# Side-chain replacements in a minibinder against a MarR-type helix-turn-helix protein

## The covered surface

The target, an HTH marR-type domain-containing protein, presents a surface of helices and adjoining loops on which proline, leucine and tyrosine side chains lie among lysines and glutamates. A 64-residue minibinder covers this surface with its second and third helices, which are followed by an aspartate-rich tail. All structures and binding effects described here are computed, and none has been measured.

Target sequence: MSAIRTADEDTVERLRDLPPSAKLVAKVLEYEGTLTQSELAEETLLPARTVRYALNRLDEEGVVDSRFSFTDARKRIYALALAE

Starting binder sequence: QNYVELAIRKGKKAKSKTGQAMFRYFLRRVKKMKSKEEQQELAKIFLELILEAEEDDDDDDDDQ

Predicted structure:
Amino acid sequence: MSAIRTADEDTVERLRDLPPSAKLVAKVLEYEGTLTQSELAEETLLPARTVRYALNRLDEEGVVDSRFSFTDARKRIYALALAE
Amino acid sequence: QNYVELAIRKGKKAKSKTGQAMFRYFLRRVKKMKSKEEQQELAKIFLELILEAEEDDDDDDDDQ
């Protein structure tokens, strides 16, 4: 008896109740990989405040990881928490 | 076959900030795709996102 779920299925569940802006940000990270908050704002043309809110919601749900950039420790980078 | 046309039509009418962002990003991605099947799949995904954003009043704290 197996109840194996893919990471994609688990991510859909976590995103269901999140605002549309968070769903967009998650999708952009899926396609682009690792981005800063500024890069996400550039890619989406969402207000920076909206991007920050979306990233906070995604982080709370464990959908994204946030870390300081290894190459620029002042910058925070975001990626989906869906490691292989 | 109509998902790309429908996503464009609905995205052009998007009024929320998030719906407009989804439409703009969709256009950028779809232009990079070579396969009609890939374009239709992307369009299906973004159509649903755009419609949700317009129906749910963009839940990003705009308070309206």
């Amino acid at each position: 008896m197996s109840a194996i779920r893919t990471a994609d299925e688990d991510t859909v569940e976590r995103l269901r109740d999140l605002p549309p802006s968070a769903k967009l940000v998650a999708k952009v990270l899926e396609y682009e990989g690792t981005l800063t908050q500024s890069e996400l704002a550039e890619e989406t043309l969402l207000p920076a405040r909206t991007v920050r809110y979306a990233l906070n919601r995604l982080d709370e749900e464990g959908v994204v990881d946030s870390r300081f950039s290894f190459t620029d420790a002042r910058k925070r980078i975001y990626a989906l928490a869906l490691a292989e | 076959q109509n998902y790309v046309e429908l996503a464009i039509r609905k995205g052009k009418k998007a009024k929320s900030k998030t719906g407009q962002a989804m439409f703009r990003y969709f256009l950028r991605r779809v232009k990079k795709m070579k396969s009609k099947e890939e374009q239709q799949e992307l369009a299906k995904i973004f159509l649903e996102l755009i419609l949700e954003a317009e129906e749910d009043d963009d839940d990003d704290d705009d308070d309206q």

Binder helix 2 reaches from target P20 and S21, across L24 and the E43 to L46 segment, to Y31 and E32. Helix 3 lies against target P20, K23, K27 and Y31. Each variant introduces replacements into the parent sequence, meaning the best binder up to that point.

## Contacts of the two binder helices

The first variant is R28->Y + I45->D. In the parent sequence, R28 on helix 2 forms a salt bridge with target E43, and I45 on helix 3 grazes target K27 and Y31. Predicted affinity is essentially unchanged, and the variant is not retained. Y28 only brushes target E32 and E43, while D45 pairs with target K27, so the new salt bridge may offset the lost one.

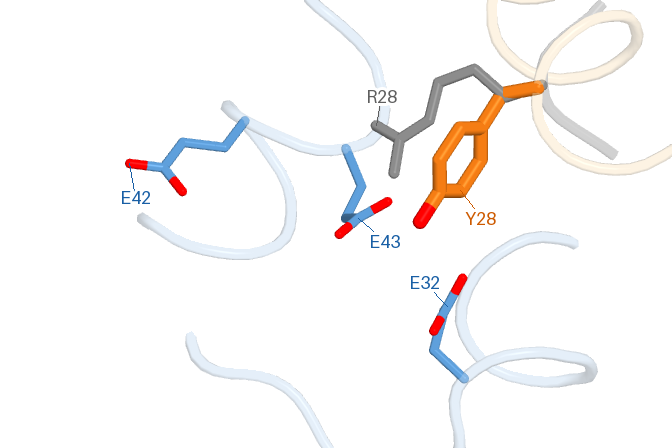
R28->Y is shown near target E32, E42 and E43, with the old side chain in gray, the new one in orange and target residues in blue. Each close-up shows one of several predicted models, with close polar atoms joined by dashes; the discussion ignores those that don't recur across predictions.

Y25->N + I45->G alters the same lightly engaged isoleucine and a helix 2 tyrosine that rests against target V28 and Y31 and hydrogen-bonds to E32. The variant underperforms in silico by a wide margin. The binder shifts, N25 bonds to the backbone of target E43, and G45 hardly reaches target K27. Binder R28 loses its salt bridge, and R29 leaves target Y31. Loss of the aromatic ring is a likely cause, although glycine may also destabilize helix 3.

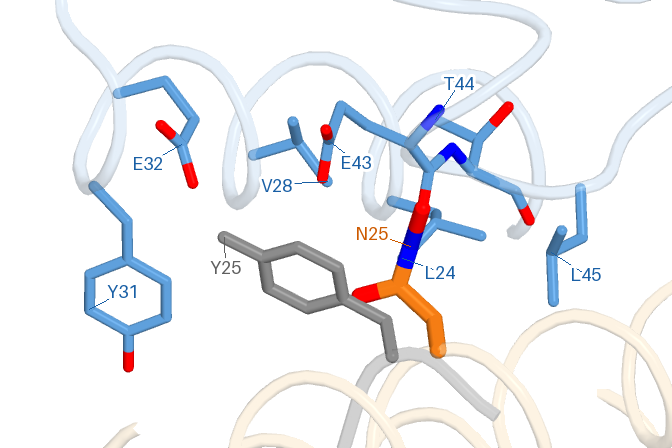
Y25->N is shown with target L24, V28, Y31, E32 and E43 to L45.

R24->S + R29->I replaces two helix 2 arginines: R24 lies against target L45, and R29 lies along target Y31 while pairing with E32. Predicted affinity falls sharply. No reliable bound arrangement emerges, so the new contacts are unknown. The shorter side chains plausibly fail to cover the surfaces that the long arginine stems reach.

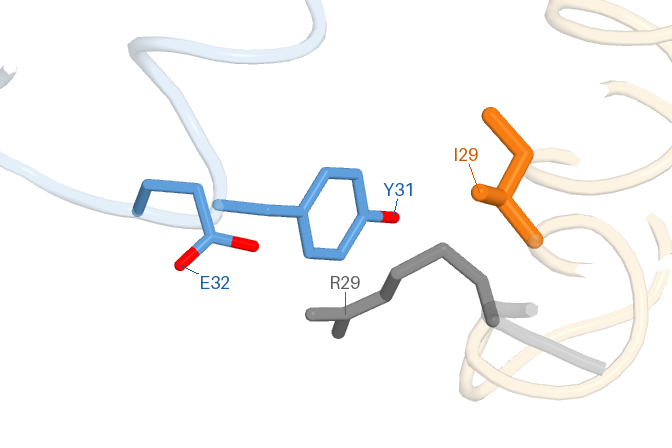
R29->I is shown with target Y31 and E32.

In K17->V + A53->V, the original lysine on helix 2 skims target L46, and the alanine on helix 3 sits against target P20. This variant comes out far behind in the prediction. Its placement on the target is uncertain. A branched valine may crowd the proline ring, but an effect at binder position 17 cannot be excluded.

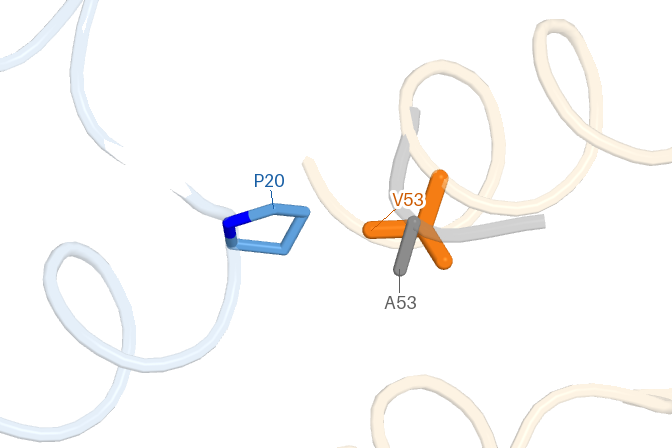
A53->V is shown beside target P20.

## The helical face and the acidic tail

E52->D + D61->P changes a helix 3 glutamate that lies against target K23 in a salt bridge, along with a tail aspartate that has no persistent contact. The variant outperforms the starting binder in silico and becomes the parent sequence. D52 keeps the salt bridge, and P61 settles against target Y53. Proline can pack well on an aromatic ring and may restrain the tail, though the gain cannot be assigned to either replacement alone.

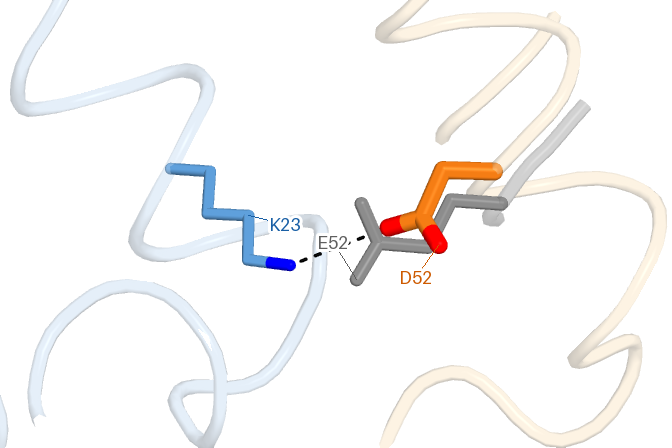
E52->D is shown with target K23.

R24->M + A53->N acts on the binder residues that meet target L45 and P20, respectively. Predicted affinity falls, and the parent sequence stands. M24 makes only marginal contact with target L45, N53 stays against target P20, and binder L49 gains contact with target K27. The cost may come from poorer coverage of the target leucine or from placing a larger, polar group against the proline.

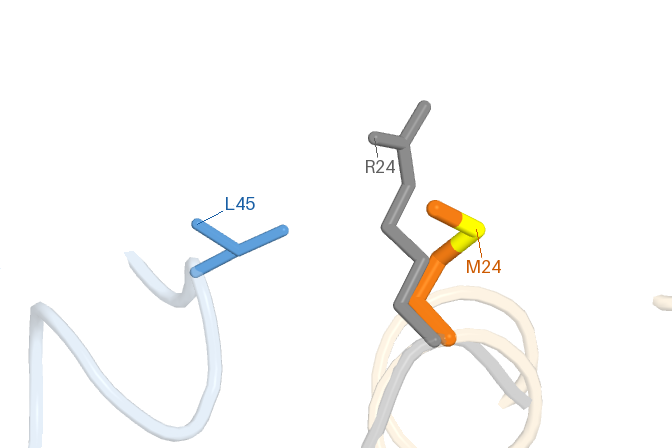
R24->M is shown with target L45.

The next variant is A21->I + D62->H. A21 on helix 2 fits against target L46, whereas D62 in the tail lightly touches target R49 and T50. In silico, the variant underperforms severely. I21 meets target T44 instead, and H62 has no stable partner. Binder T18 also loses contact with target S21, and binder R28 loses a hydrogen bond to the backbone of target E43. These losses along helix 2 suggest that the bulkier isoleucine disturbs its seating.

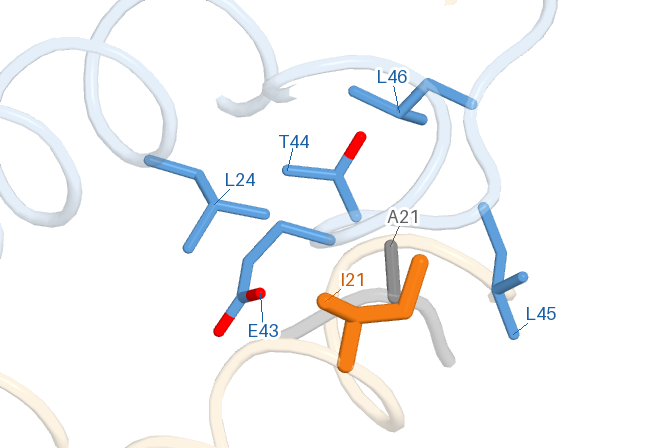
A21->I is shown among target L24 and E43 to L46.

P61->V + D62->N is confined to the tail, where P61 rests on target Y53 and D62 grazes target R49 and T50. The variant comes out level in the prediction and is not carried forward. Neither new residue holds a steady contact. The proline's contact thus appears dispensable, which leaves its share in the earlier gain in doubt.

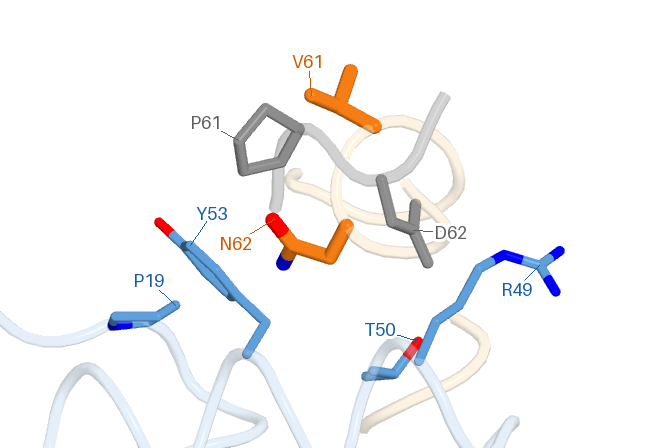
P61->V + D62->N is shown with target P19, R49, T50 and Y53.

R24->I + R29->M returns to the arginines, the first facing target L45 and the second target Y31 and E32. Predicted affinity holds about steady, and the parent sequence is kept. I24 still covers target L45 and M29 still covers target Y31, although the salt bridge is gone. Nonpolar contact may therefore matter more than charge here, with flexible methionine standing in for the arginine stem.

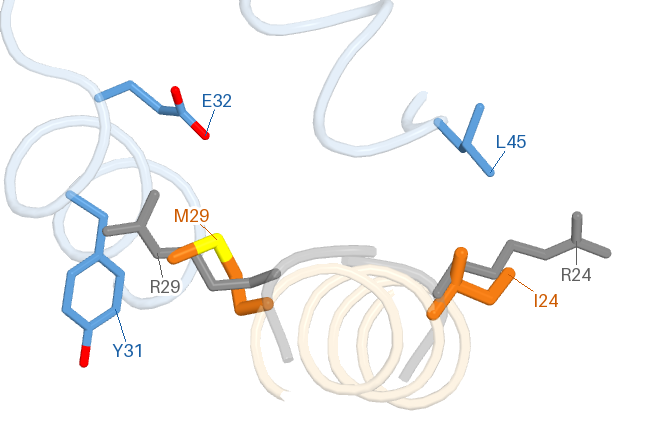
R24->I + R29->M is shown with target Y31, E32 and L45.

F46->V + D62->N replaces a helix 3 phenylalanine lying against target K27 and Y31, together with the loosely engaged tail aspartate. The result is a large fall in predicted affinity. Neither V46 nor N62 keeps a regular contact, and the binder moves. Its Y25 gains contact with target L24 but loses the hydrogen bond to target E32, and its R28 loses the bond to the backbone of target E43. Because D62->N is tolerated alongside P61->V, the missing aromatic bulk is the probable cause.

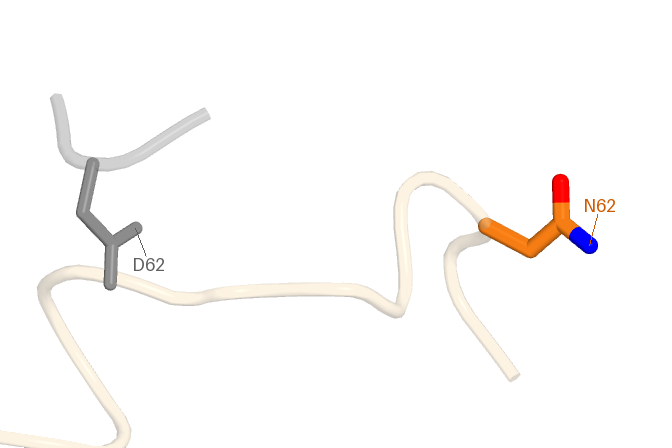
D62->N is shown with the parent binder laid onto the variant's pose and no target residue near enough to draw.

With A21->L + R29->V, the affected contacts are those of the alanine with target L46 and of the arginine with target Y31 and E32. The prediction puts this variant far behind. It yields no dependable bound structure to explain the loss. Both replacements echo earlier variants, however: leucine may be too large for binder position 21, and valine, like isoleucine, too short and branched for position 29.

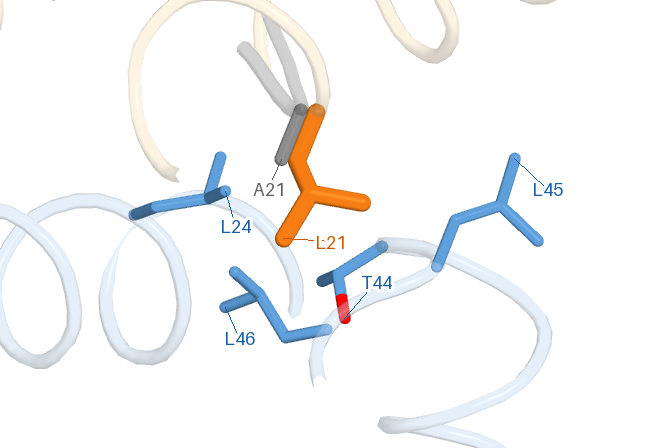
A21->L is shown with target L24, T44, L45 and L46, with the variant laid onto the parent's pose.

T18->S + D60->N modifies a helix 2 threonine that touches target P20 and S21 and a tail aspartate that lies against target Y53. The variant performs on a par with the parent sequence in silico and is set aside. S18 stays on target P20 and hydrogen-bonds to the backbone of S21, while N60 largely withdraws from target Y53. Either small hydroxyl side chain seems to suit position 18, although opposing effects could be cancelling.

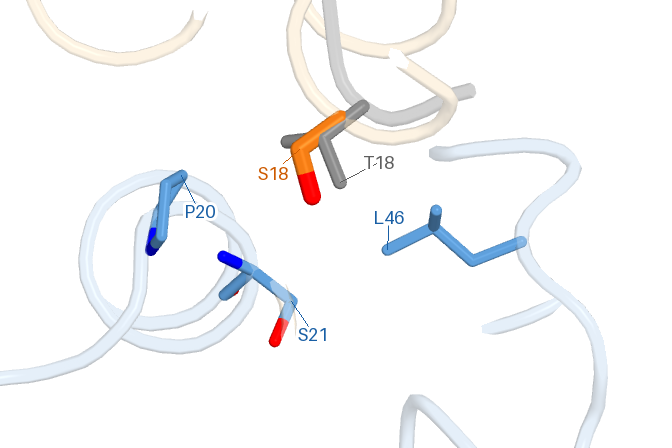
T18->S is shown with target P20, S21 and L46.

R24->L + A53->L places leucines where the parent sequence meets target L45 and P20. Predicted affinity falls steeply. The binder cannot be positioned with confidence. Since position 24 accepts isoleucine in another variant, and every variant that enlarges A53 comes out behind, crowding at target P20 is the likelier explanation.

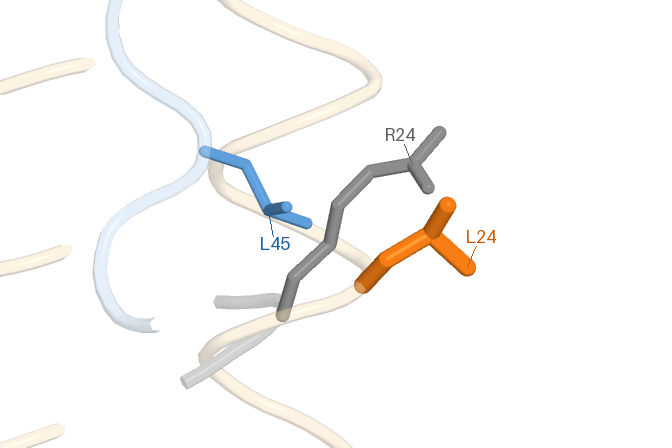
R24->L is shown with target L45.

D52->E + D62->G restores the original glutamate in place of the aspartate paired with target K23 and removes the side chain that brushes target R49 and T50. There is no appreciable change in predicted affinity, so D52 and D62 remain. E52 lies against target K23 and preserves the salt bridge, and G62 just reaches target R49. Either acid appears adequate at position 52, and the contacts do not settle why E52->D + D61->P comes out ahead.

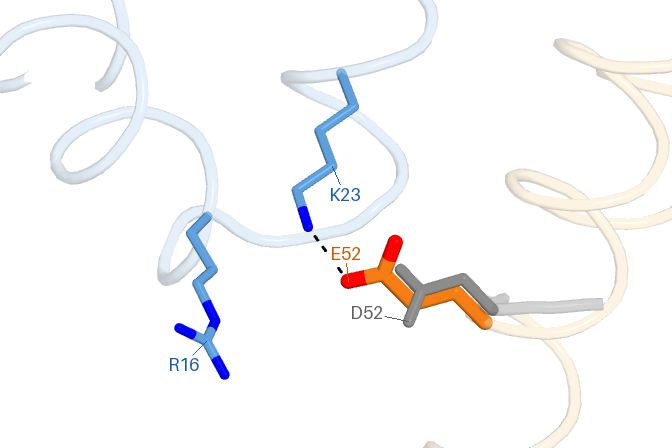
D52->E is shown with target R16 and K23.

R24->E + R29->S again exchanges the arginine on target L45 and the arginine on target Y31 and E32. The variant underperforms heavily in silico. E24 maintains contact with target L45, but S29 has no lasting contact. Comparison with the tolerated M29 points to the uncovering of target Y31, and added negative charge near the acidic target E43 may contribute.

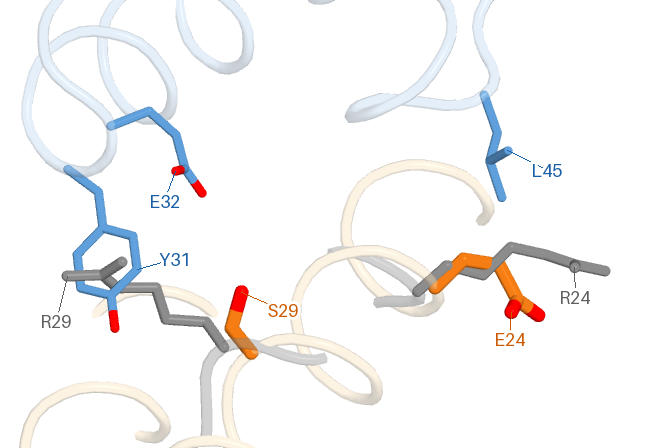
R24->E + R29->S is shown with target Y31, E32 and L45.

D56->N + D59->A removes two charges from the tail. D56 has no consistent partner, while D59 touches target P20 and hydrogen-bonds to the backbone of S21. Predicted affinity rises, and both replacements enter the parent sequence. N56 now rests on target P20 and A59 on target P19. Binder D60 takes over the backbone bond to target S21, and binder D62 gains contact with target P47. Reduced repulsion within the tail may let it settle along these prolines, although the two replacements are not tested separately.

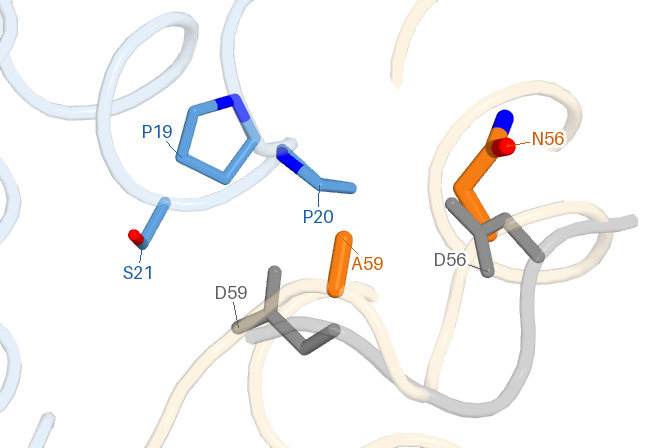
D56->N + D59->A is shown with target P19, P20 and S21.

## The interface as a whole

The best design carries E52->D + D56->N + D59->A + D61->P. It comes out far ahead of the starting binder in the prediction, and its interface is modelled with confidence.

Final binder sequence: QNYVELAIRKGKKAKSKTGQAMFRYFLRRVKKMKSKEEQQELAKIFLELILDAEENDDADPDDQ

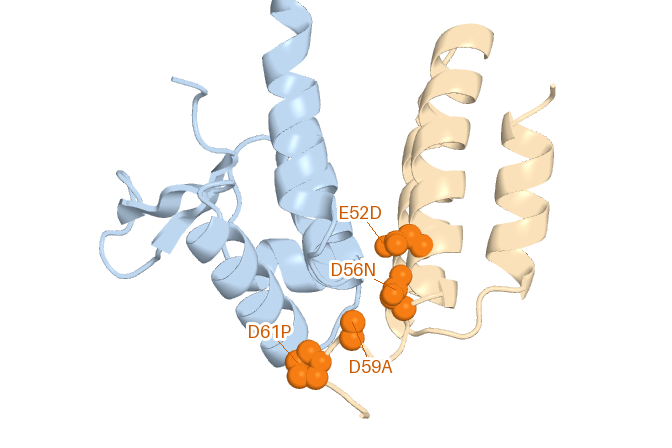
The final complex is shown with the target in pale blue, the binder in pale orange and the side chains that differ from the start as orange spheres.

Because all replacements come in pairs, preferences at single positions are inferences. The predictions favor aromatic residues at binder positions 25 and 46, which cover target K27, V28 and Y31, with the tyrosine also bonding to target E32. They favor alanine at positions 21 and 53, where the helices approach target L46 and P20. Position 29 appears to need a long side chain, such as arginine or methionine, that reaches target Y31. Arginine or isoleucine serves at position 24 against target L45, threonine or serine at position 18 against target P20, and either acid at position 52 opposite target K23.

In the tail, the predictions favor neutral residues at positions 56 and 59, beside target P20 and P19. Binder positions 60 to 62 tolerate several replacements in the earlier parent sequence, but that freedom may not extend to the final design, where D60 bonds to target S21 and D62 forms a salt bridge with target R49 and a hydrogen bond with T50. The changes to avoid, by these predictions, are enlarging either helix alanine at the interface, shrinking either aromatic residue, and placing a short or beta-branched side chain at position 29.